# Editing a nanobody against a Halanaerobiales nucleotidyltransferase domain protein

The surface that this nanobody covers is mostly helical, with tyrosine and phenylalanine rings lying among charged side chains. It belongs to the target, a nucleotidyltransferase domain-containing protein from Halanaerobiales.

Target sequence, possibly one domain of the protein: MDVDRERIESKEEIKKYFAGEEDIMAAYLFGSHGTEYETPLSDIDFAILYREGEESGLMRDMQVMAGLSSILGIEDIDIVNLNKAPILLQHEIISSGELLYERDRETVSDFIYYVLTFAYDEKIRARKYYDEYEKALKKEYLNE

Starting nanobody: EVQLVESGGGLVQAGGSLRLSCVASGIDLKRAMMAWYRQPPGNERDWVATIFSQFINYADSVKGRFTVSRDNAKNTLYLQMNSLEPEDTATYYCWDYKRKIWGQGTLVTVSS

This is the structural model for those sequences.
């Protein structure tokens, strides 16, 4: 069967679609689509990084979803607006996802730098919160 | 040498607005990852917002009320603070992630 060839051909069509959408700066593929657990019922998840000032939210996400669904012949496609996603989700996507398309390497590099740097800083703040919470419990219950 | 100088702090009534400025010298703000922090009296510094290029994040406590922006021609970072509450009273600092430097801070006092 030509599954690997069909997957390669779909990726090239997807990249061509993204290239034609001037507001799309990058696209990641993530989720269970390419894992050992991929099934016909598995959602295909795309994360879209939009150009500054053009991340218009749900309406644009739905348009991109429809475009990709038309190309892939699949209705269970999810779109994550990467510009608006929480930092930990952004970090997960760039760390474990596949970068399918980048329009401008500098913008994508800036995004990756931002996410890695801010996610690290967020982890420091979270650790401090848990350390202070632990101190409060010790003071209350252990007389420390 | 890199310097960050905050200004625009002052006394404002609850519900009011202020715009803080952070003028940078020795760095190019359009290529810098910057943050706003604040230090309430008697407390540690709390993160407020971070900006790099087009990417911005806000602390939940200020989301929807505060807006970070940048004027690259003036090499100045701004914090527009709306719907101010007494809990927003703090010394506000800008921060450069790469060089790990602070400005001297600007005091914001919100009275009820």
């Amino acid at each position: 069967m030509d599954v690997d060839r069909e997957r390669i051909e779909s990726k090239e069509e997807i990249k061509k679609y993204f290239a034609g959408e001037e507001d799309i700066m990058a696209a990641y593929l993530f989720g269970s689509h390419g894992t050992e657990y991929e099934t016909p019922l598995s959602d295909i998840d795309f994360a879209i990084l939009y150009r500054e000032g053009e991340e218009s939210g749900l309406m644009r996400d739905m348009q991109v979803m429809a475009g990709l669904s038309s190309i892939l012949g699949i209705e269970d496609i999810d779109i994550v607006n990467l510009n608006k996603a929480p930092i930990l989700l952004q970090h997960e996507i760039i760390s474990s996802g596949e970068l399918l398309y980048e329009r401008d390497r500098e913008t994508v590099s800036d995004f990756i730098y931002y996410v890695l740097t801010f996610a690290y800083d967020e982890k420091i703040r979270a650790r401090k919160y848990y350390d202070e919470y632990e101190k409060a419990l010790k003071k209350e219950y252990l007389n420390e | 040498e890199v310097q960050l100088v905050e200004s625009g702090g002052g006394l404002v009534q609850a519900g009011g607005s202020l715009r803080l400025s952070c003028v940078a010298s020795g760095i190019d703000l359009k290529r810098a990852m910057m943050a706003w922090y604040r230090q309430p009296p008697g407390n540690e510094r709390d993160w407020v917002a971070t900006i790099f290029s087009q990417f911005i994040n806000y602390a939940d406590s200020v989301k929807g009320r505060f807006t970070v922006s940048r004027d690259n021609a003036k090499n100045t970072l701004y914090l527009q603070m709306n719907s101010l509450e007494p809990e927003d009273t703090a010394t506000y600092y800008c921060w450069d992630y790469k060089r790990k430097i602070w400005g001297q801070g600007t005091l914001v006092t919100v009275s009820s």

All structures and binding effects described here are computed predictions, and none is measured. Residues are numbered sequentially along each chain, not by an antibody scheme.

At the start, the binder's CDR2 lies against target D110, F111, Y113, Y114 and F118. CDR1 shares part of this patch, CDR3 meets target T117 and D121, and the framework reaches target R125 and K128. Each design is made from the baseline, the best sequence so far, and compared with it.

## Design 1: Positions 50 and 55

Combining T to I at position 50 with F to A at position 55 gives a far poorer predicted binder. In the baseline, these CDR2 residues both touch aromatic rings: T50 rests on target F118, and F55 on target F111 and Y114. Isoleucine removes a hydroxyl and adds bulk, while alanine removes an entire ring. The variant cannot be placed reliably on the target, and the two effects cannot be separated. Neither edit is kept.

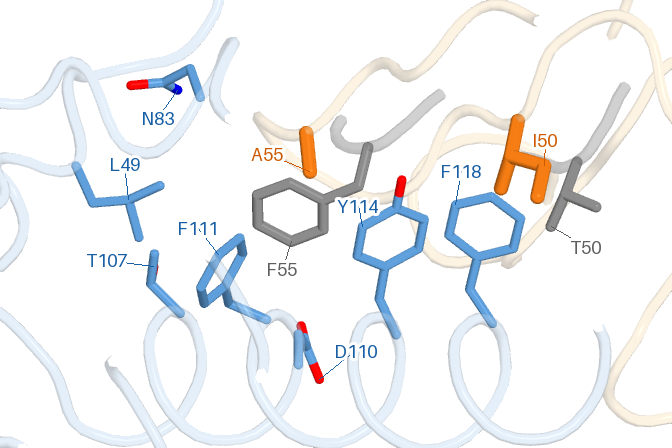
The edits F to A at position 55 and T to I at position 50, with old side chains gray, new ones orange, and target residues including F111, Y114 and F118 blue. The close-ups each come from a single predicted structure, whose polar contacts are dashed; only those that persist from model to model count as bonds in the text.

## Design 2: Positions 52 and 57

With F to Y at position 52 and N to I at position 57, the nanobody is a far poorer predicted binder, and the baseline stands. In CDR2, F52 lies against target D110, Y113 and Y114, while N57 hydrogen bonds to target Y114 and touches F118. Tyrosine adds a hydroxyl to a packed ring, and isoleucine lacks a hydrogen-bonding side chain. Either could matter, but there is no dependable model of the new contacts.

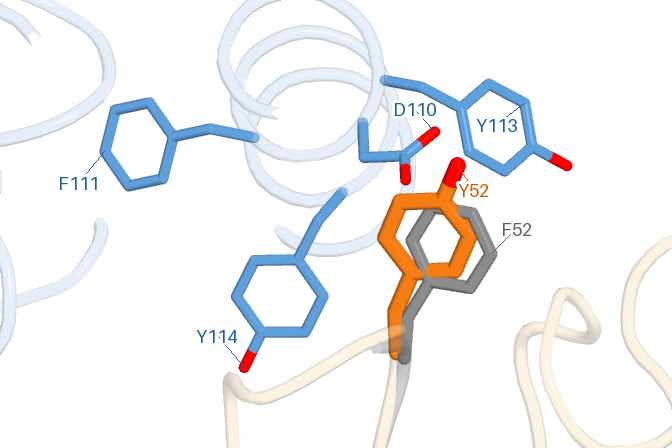
F to Y at position 52, laid onto the baseline pose beside target D110, F111, Y113 and Y114.

## Design 3: Position 57

The single edit N to L at position 57 makes a far poorer predicted binder and is dropped. Leucine is close to asparagine in size but has methyl groups in place of the amide's oxygen and nitrogen. Although the new binding pose is uncertain, the result suggests that this site needs the hydrogen bond to target Y114, and that a nonpolar group near target F118 is no substitute.

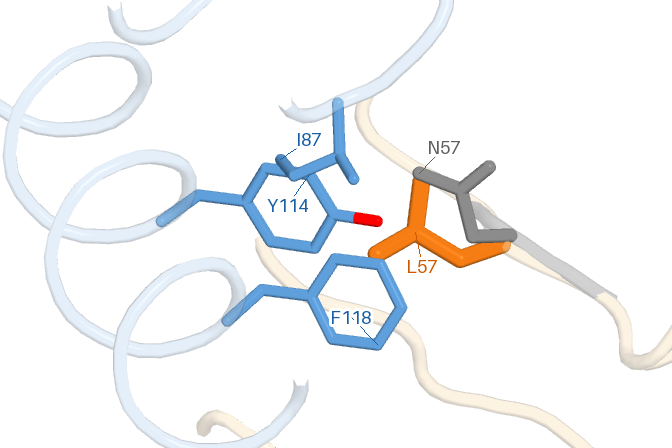
N to L at position 57, superimposed on the baseline pose with target I87, Y114 and F118.

## Design 4: Position 55

Changing F to L at position 55 yields a far poorer predicted binder. The baseline phenylalanine offers a broad, flat surface to target F111 and Y114. Leucine is still hydrophobic, but it is smaller and branched, and no convincing complex emerges. Hydrophobicity alone appears insufficient here, and the binder keeps F55.

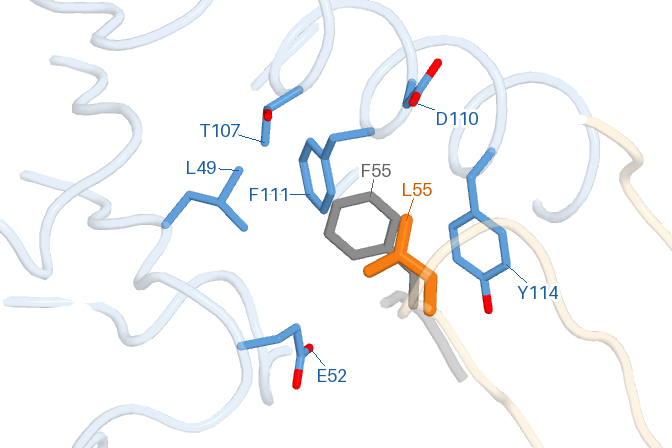
F to L at position 55, among target L49, D110, F111 and Y114.

## Design 5: Positions 52 and 56

This design pairs F to W at position 52 with I to T at position 56 and is a far poorer predicted binder. Tryptophan may be too large for the space against target D110, Y113 and Y114. Binder I56 makes no consistent target contact, but a more polar residue there could alter CDR2 itself. With no trustworthy pose the cause stays open, and both edits are discarded.

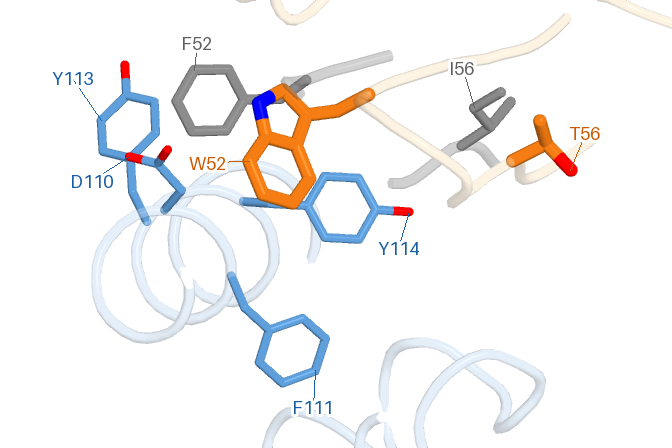
F to W at position 52 and I to T at position 56, with target D110, F111, Y113 and Y114.

## Design 6: Position 55

The edit F to D at position 55 produces a far poorer predicted binder, leaving the baseline unchanged. Aspartate removes the ring that meets target F111 and Y114 and brings a negative charge near target D110. Lost packing, repulsion and the cost of burying a charge are all plausible, though the variant's position on the target is unresolved.

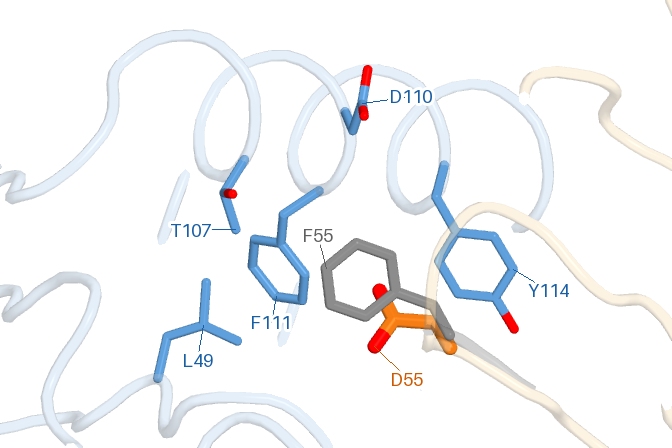
F to D at position 55, laid onto the baseline pose near target D110, F111 and Y114.

## Design 7: Position 55

With N in place of F, the edit F to N at position 55 gives a far poorer predicted binder and is not kept. Asparagine resembles aspartate without the charge, yet it too has no reliable pose. Charge therefore cannot be the whole explanation at this site. What leucine, aspartate and asparagine share is the lack of a ring to set against target F111 and Y114.

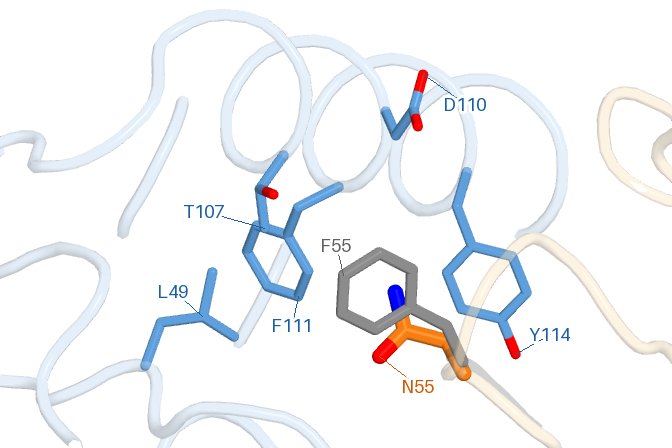
F to N at position 55, superimposed on the baseline pose with target L49, F111 and Y114.

## Design 8: Position 53

Changing S to H at position 53 gives a better predicted binder. This CDR2 serine has no persistent target contact, whereas histidine both touches target D110 and hydrogen bonds to it. The longer reach and polar ring of histidine plausibly suit that carboxylate. The gain comes even though binder Y97 loses its hydrogen bond to target D121. This design becomes the baseline.

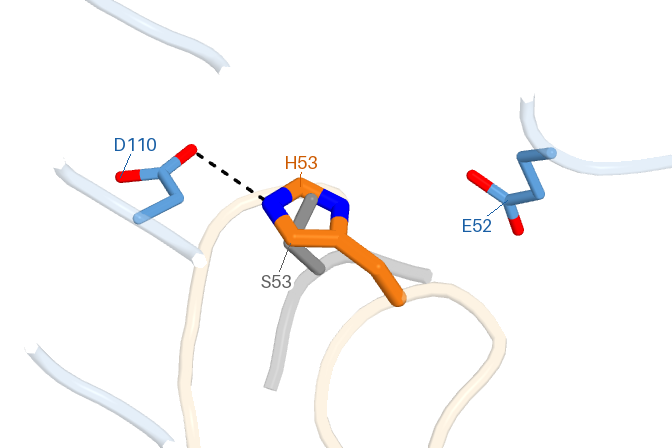
S to H at position 53, beside target E52 and D110.

## Design 9: Position 31

After the edit R to K at position 31, the nanobody is about as good a predicted binder as the baseline. R31 in CDR1 forms a salt bridge with target E106, while lysine keeps the charge but makes no lasting contact. The bridge apparently contributes little, as is common for ion pairs exposed to water. The baseline retains R31.

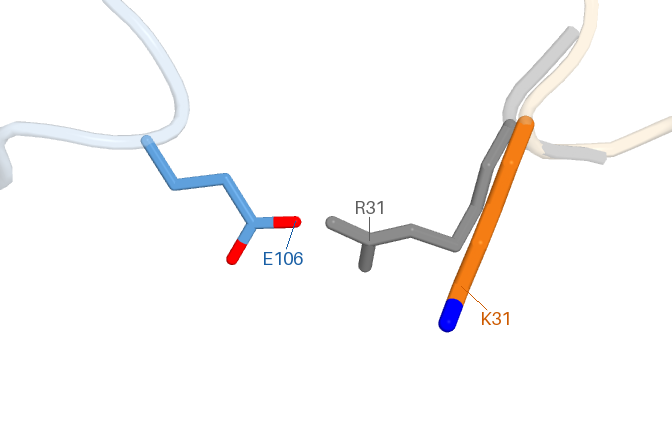
R to K at position 31, with target E106.

## Design 10: Positions 50 and 57

Together, T to S at position 50 and N to V at position 57 make a far poorer predicted binder, and neither is carried forward. Serine removes a methyl group from the residue touching target F118, and valine's side chain cannot hydrogen bond to target Y114. The new contacts cannot be modelled with confidence. The result agrees with design 3, although the serine may share responsibility.

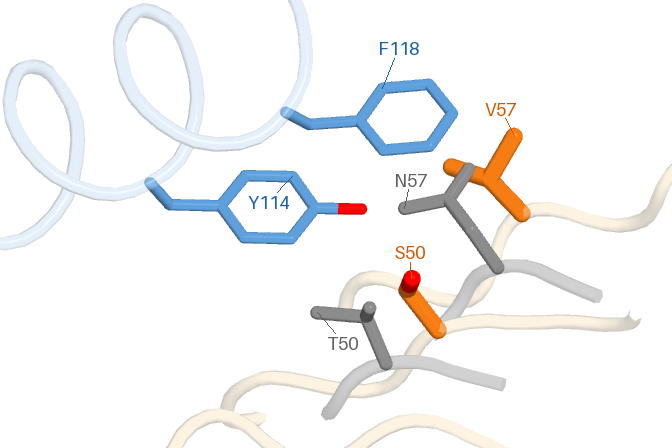
N to V at position 57 and T to S at position 50, near target Y114 and F118.

## Design 11: Position 52

On its own, F to Y at position 52 gives a poorer predicted binder. Tyrosine meets target D110, Y113 and Y114 just as phenylalanine does, but its hydroxyl gains no hydrogen bond to the target. Nearby, binder F55 loses a contact with target N83 that it has in the current baseline. The added hydroxyl may disturb the seating of CDR2, and the binder keeps F52.

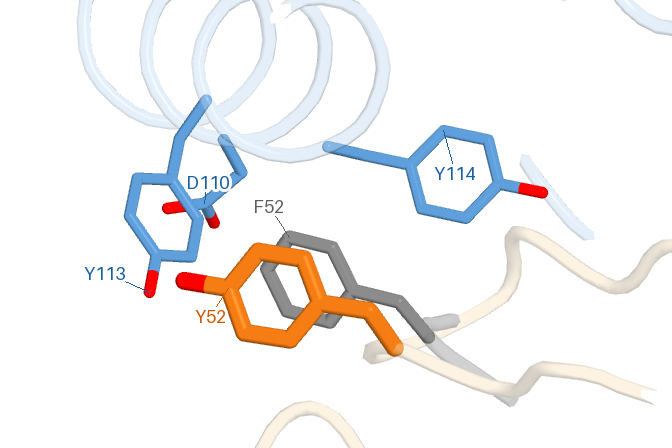
F to Y at position 52, against target D110, Y113 and Y114.

## Design 12: Positions 53 and 98

Reverting H to S at position 53 while changing K to P at position 98 results in a poorer predicted binder, so the baseline holds. The contacts do not explain why. Serine now touches and hydrogen bonds to target D110 as histidine does, and either residue at CDR3 position 98 only grazes target Y113.

Elsewhere, binder F55 trades target N83 for D110, binder N57 gains a backbone hydrogen bond to target Y114, and binder Y97 recovers its bond to target D121. Added contacts thus need not mean better predicted binding. Design 8 suggests that the reversion has a cost, but proline may also constrain CDR3 unfavorably.

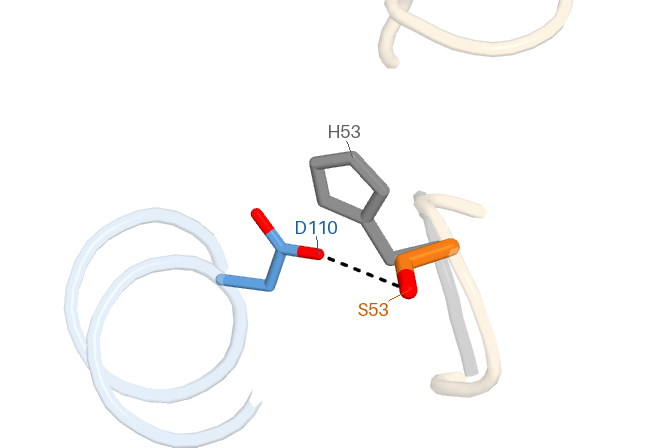
H to S at position 53 beside target D110, with the old binder laid onto the new pose.

## Design 13: Position 55

The nanobody carrying F to Y at position 55 is a poorer predicted binder and is set aside. Tyrosine preserves the packing against target F111 and Y114 but loses the contact with target N83. The setback is smaller than those seen with leucine, aspartate or asparagine on the earlier baseline. This suggests that the ring supplies much of what the site needs, while an extra hydroxyl fits less well.

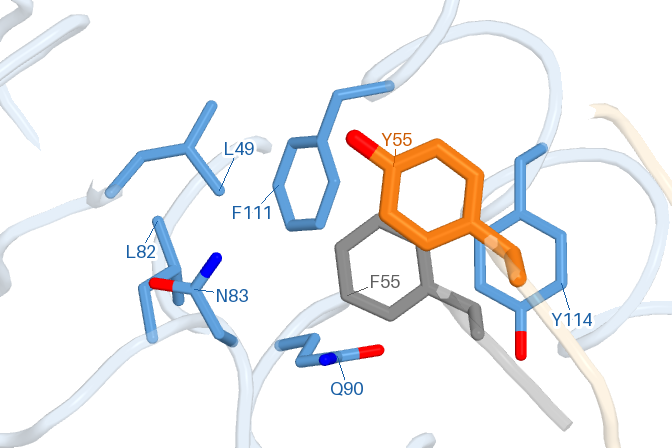
F to Y at position 55, surrounded by target residues including N83, F111 and Y114.

## Design 14: Positions 52 and 97

Pairing F to S at position 52 with Y to I at position 97 gives a far poorer predicted binder. Two rings disappear at once: the one in CDR2 that covers target D110, Y113 and Y114, and the one in CDR3 that rests on target T117. Lost packing is a likely cause, but there is no reliable pose and neither edit is tested alone. Both are dropped.

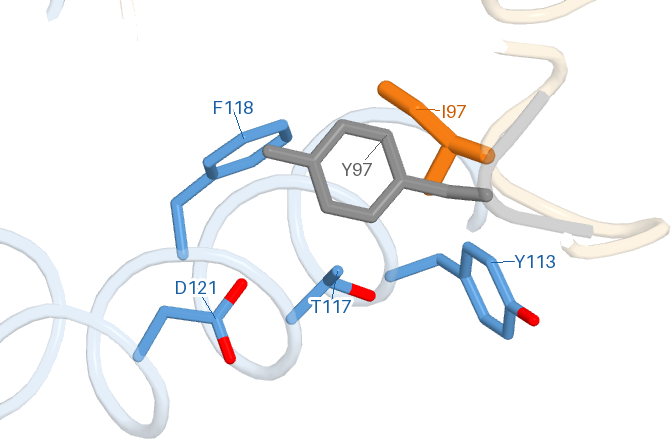
Y to I at position 97, with target Y113, T117, F118 and D121.

## Design 15: Positions 50 and 97

With T to I at position 50 and Y to W at position 97, the design is a poorer predicted binder. Each larger side chain extends its own contacts: binder I50 touches target Y114 as well as F118, and binder W97 touches target D121 as well as T117.

However, binder R31 loses its salt bridge to target E106, framework W47 leaves target R125, and binder F55 exchanges target N83 for D110. The added bulk may unsettle the wider interface, though it is unclear which edit is responsible. The baseline is unchanged.

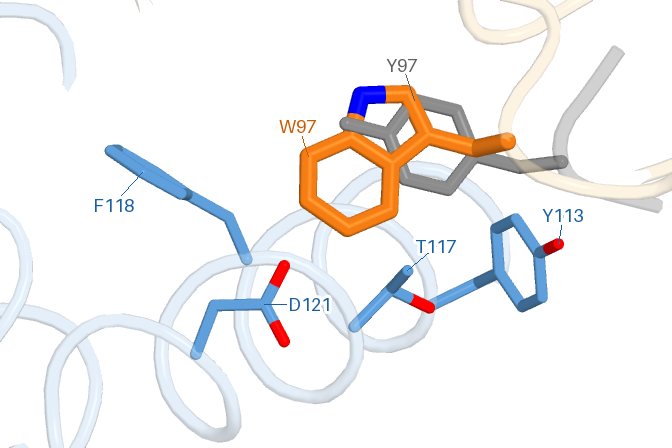
Y to W at position 97, near target Y113, T117, F118 and D121.

## Design 16: Position 97

The edit Y to R at position 97 makes a better predicted binder. In the baseline, tyrosine lies against target T117 with no hydrogen bond to target D121. Arginine keeps the T117 contact and forms a salt bridge with D121. Its long chain and positive tip probably suit this pairing of a packing surface with a carboxylate. Although binder M33 loses contact with target Y114, R97 joins H53 in the baseline.

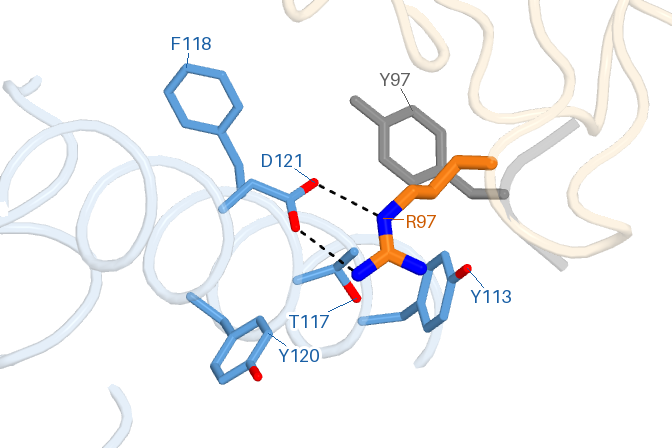
Y to R at position 97, with target residues including T117, F118 and D121.

## Design 17: Positions 33 and 100

Combining M to P at position 33 with K to N at position 100 yields a better predicted binder, and both edits enter the baseline. In CDR1, proline keeps methionine's contacts with target Y113 and F118 but gives up T117. Position 100 in CDR3 has no consistent target contact before or after.

The nanobody also shifts on the target. Binder T50 now touches and hydrogen bonds to target Y114, and binder F55 gains target D110 while losing N83. Binder R31 loses its bridge to target E106, and binder W47 leaves target F118. A compact, rigid proline may let CDR2 settle more favorably, but removing the charge at position 100 could also contribute.

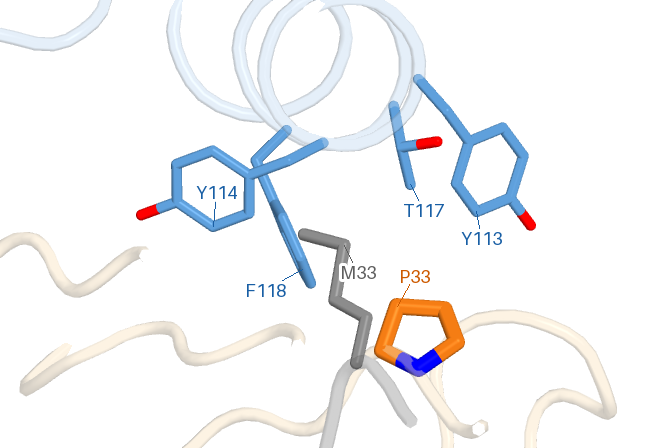
M to P at position 33, beside target Y113, Y114, T117 and F118.

## The resulting nanobody

Design 17 is the best overall and a far better predicted binder than the start. It carries M to P at position 33, S to H at position 53, Y to R at position 97 and K to N at position 100.

Final sequence: EVQLVESGGGLVQAGGSLRLSCVASGIDLKRAPMAWYRQPPGNERDWVATIFHQFINYADSVKGRFTVSRDNAKNTLYLQMNSLEPEDTATYYCWDRKRNIWGQGTLVTVSS

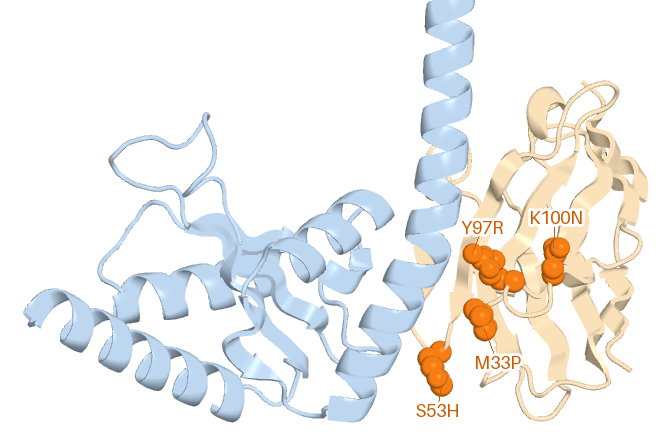
The whole final complex, with the target pale blue, the binder pale orange, and side chains that differ from the start as orange spheres.

## What this target wants from a binder

The predictions favor a CDR2 that fits closely around target Y114 and its aromatic neighbors. Phenylalanine is preferred at binder positions 52 and 55. Asparagine is preferred at position 57, where in the final model it hydrogen bonds to target Y114 and the backbone of A85. Binder T50 also bonds to Y114, although its replacements are tested only alongside other edits.

Around this core, the predictions favor partners for the target's acidic residues: histidine at binder position 53 for D110, and arginine at position 97 for D121. Binder P33, lying against target Y113 and F118, is favored together with N100. Framework Y37 and W47 meet target R125, and framework E44 pairs with target K128, but no edit tests these positions. The salt bridge from binder R31 appears dispensable.

The edits to avoid, by these predictions, are those that remove the ring at binder position 55, add a hydroxyl to either phenylalanine, or replace the amide at position 57 with a hydrocarbon side chain.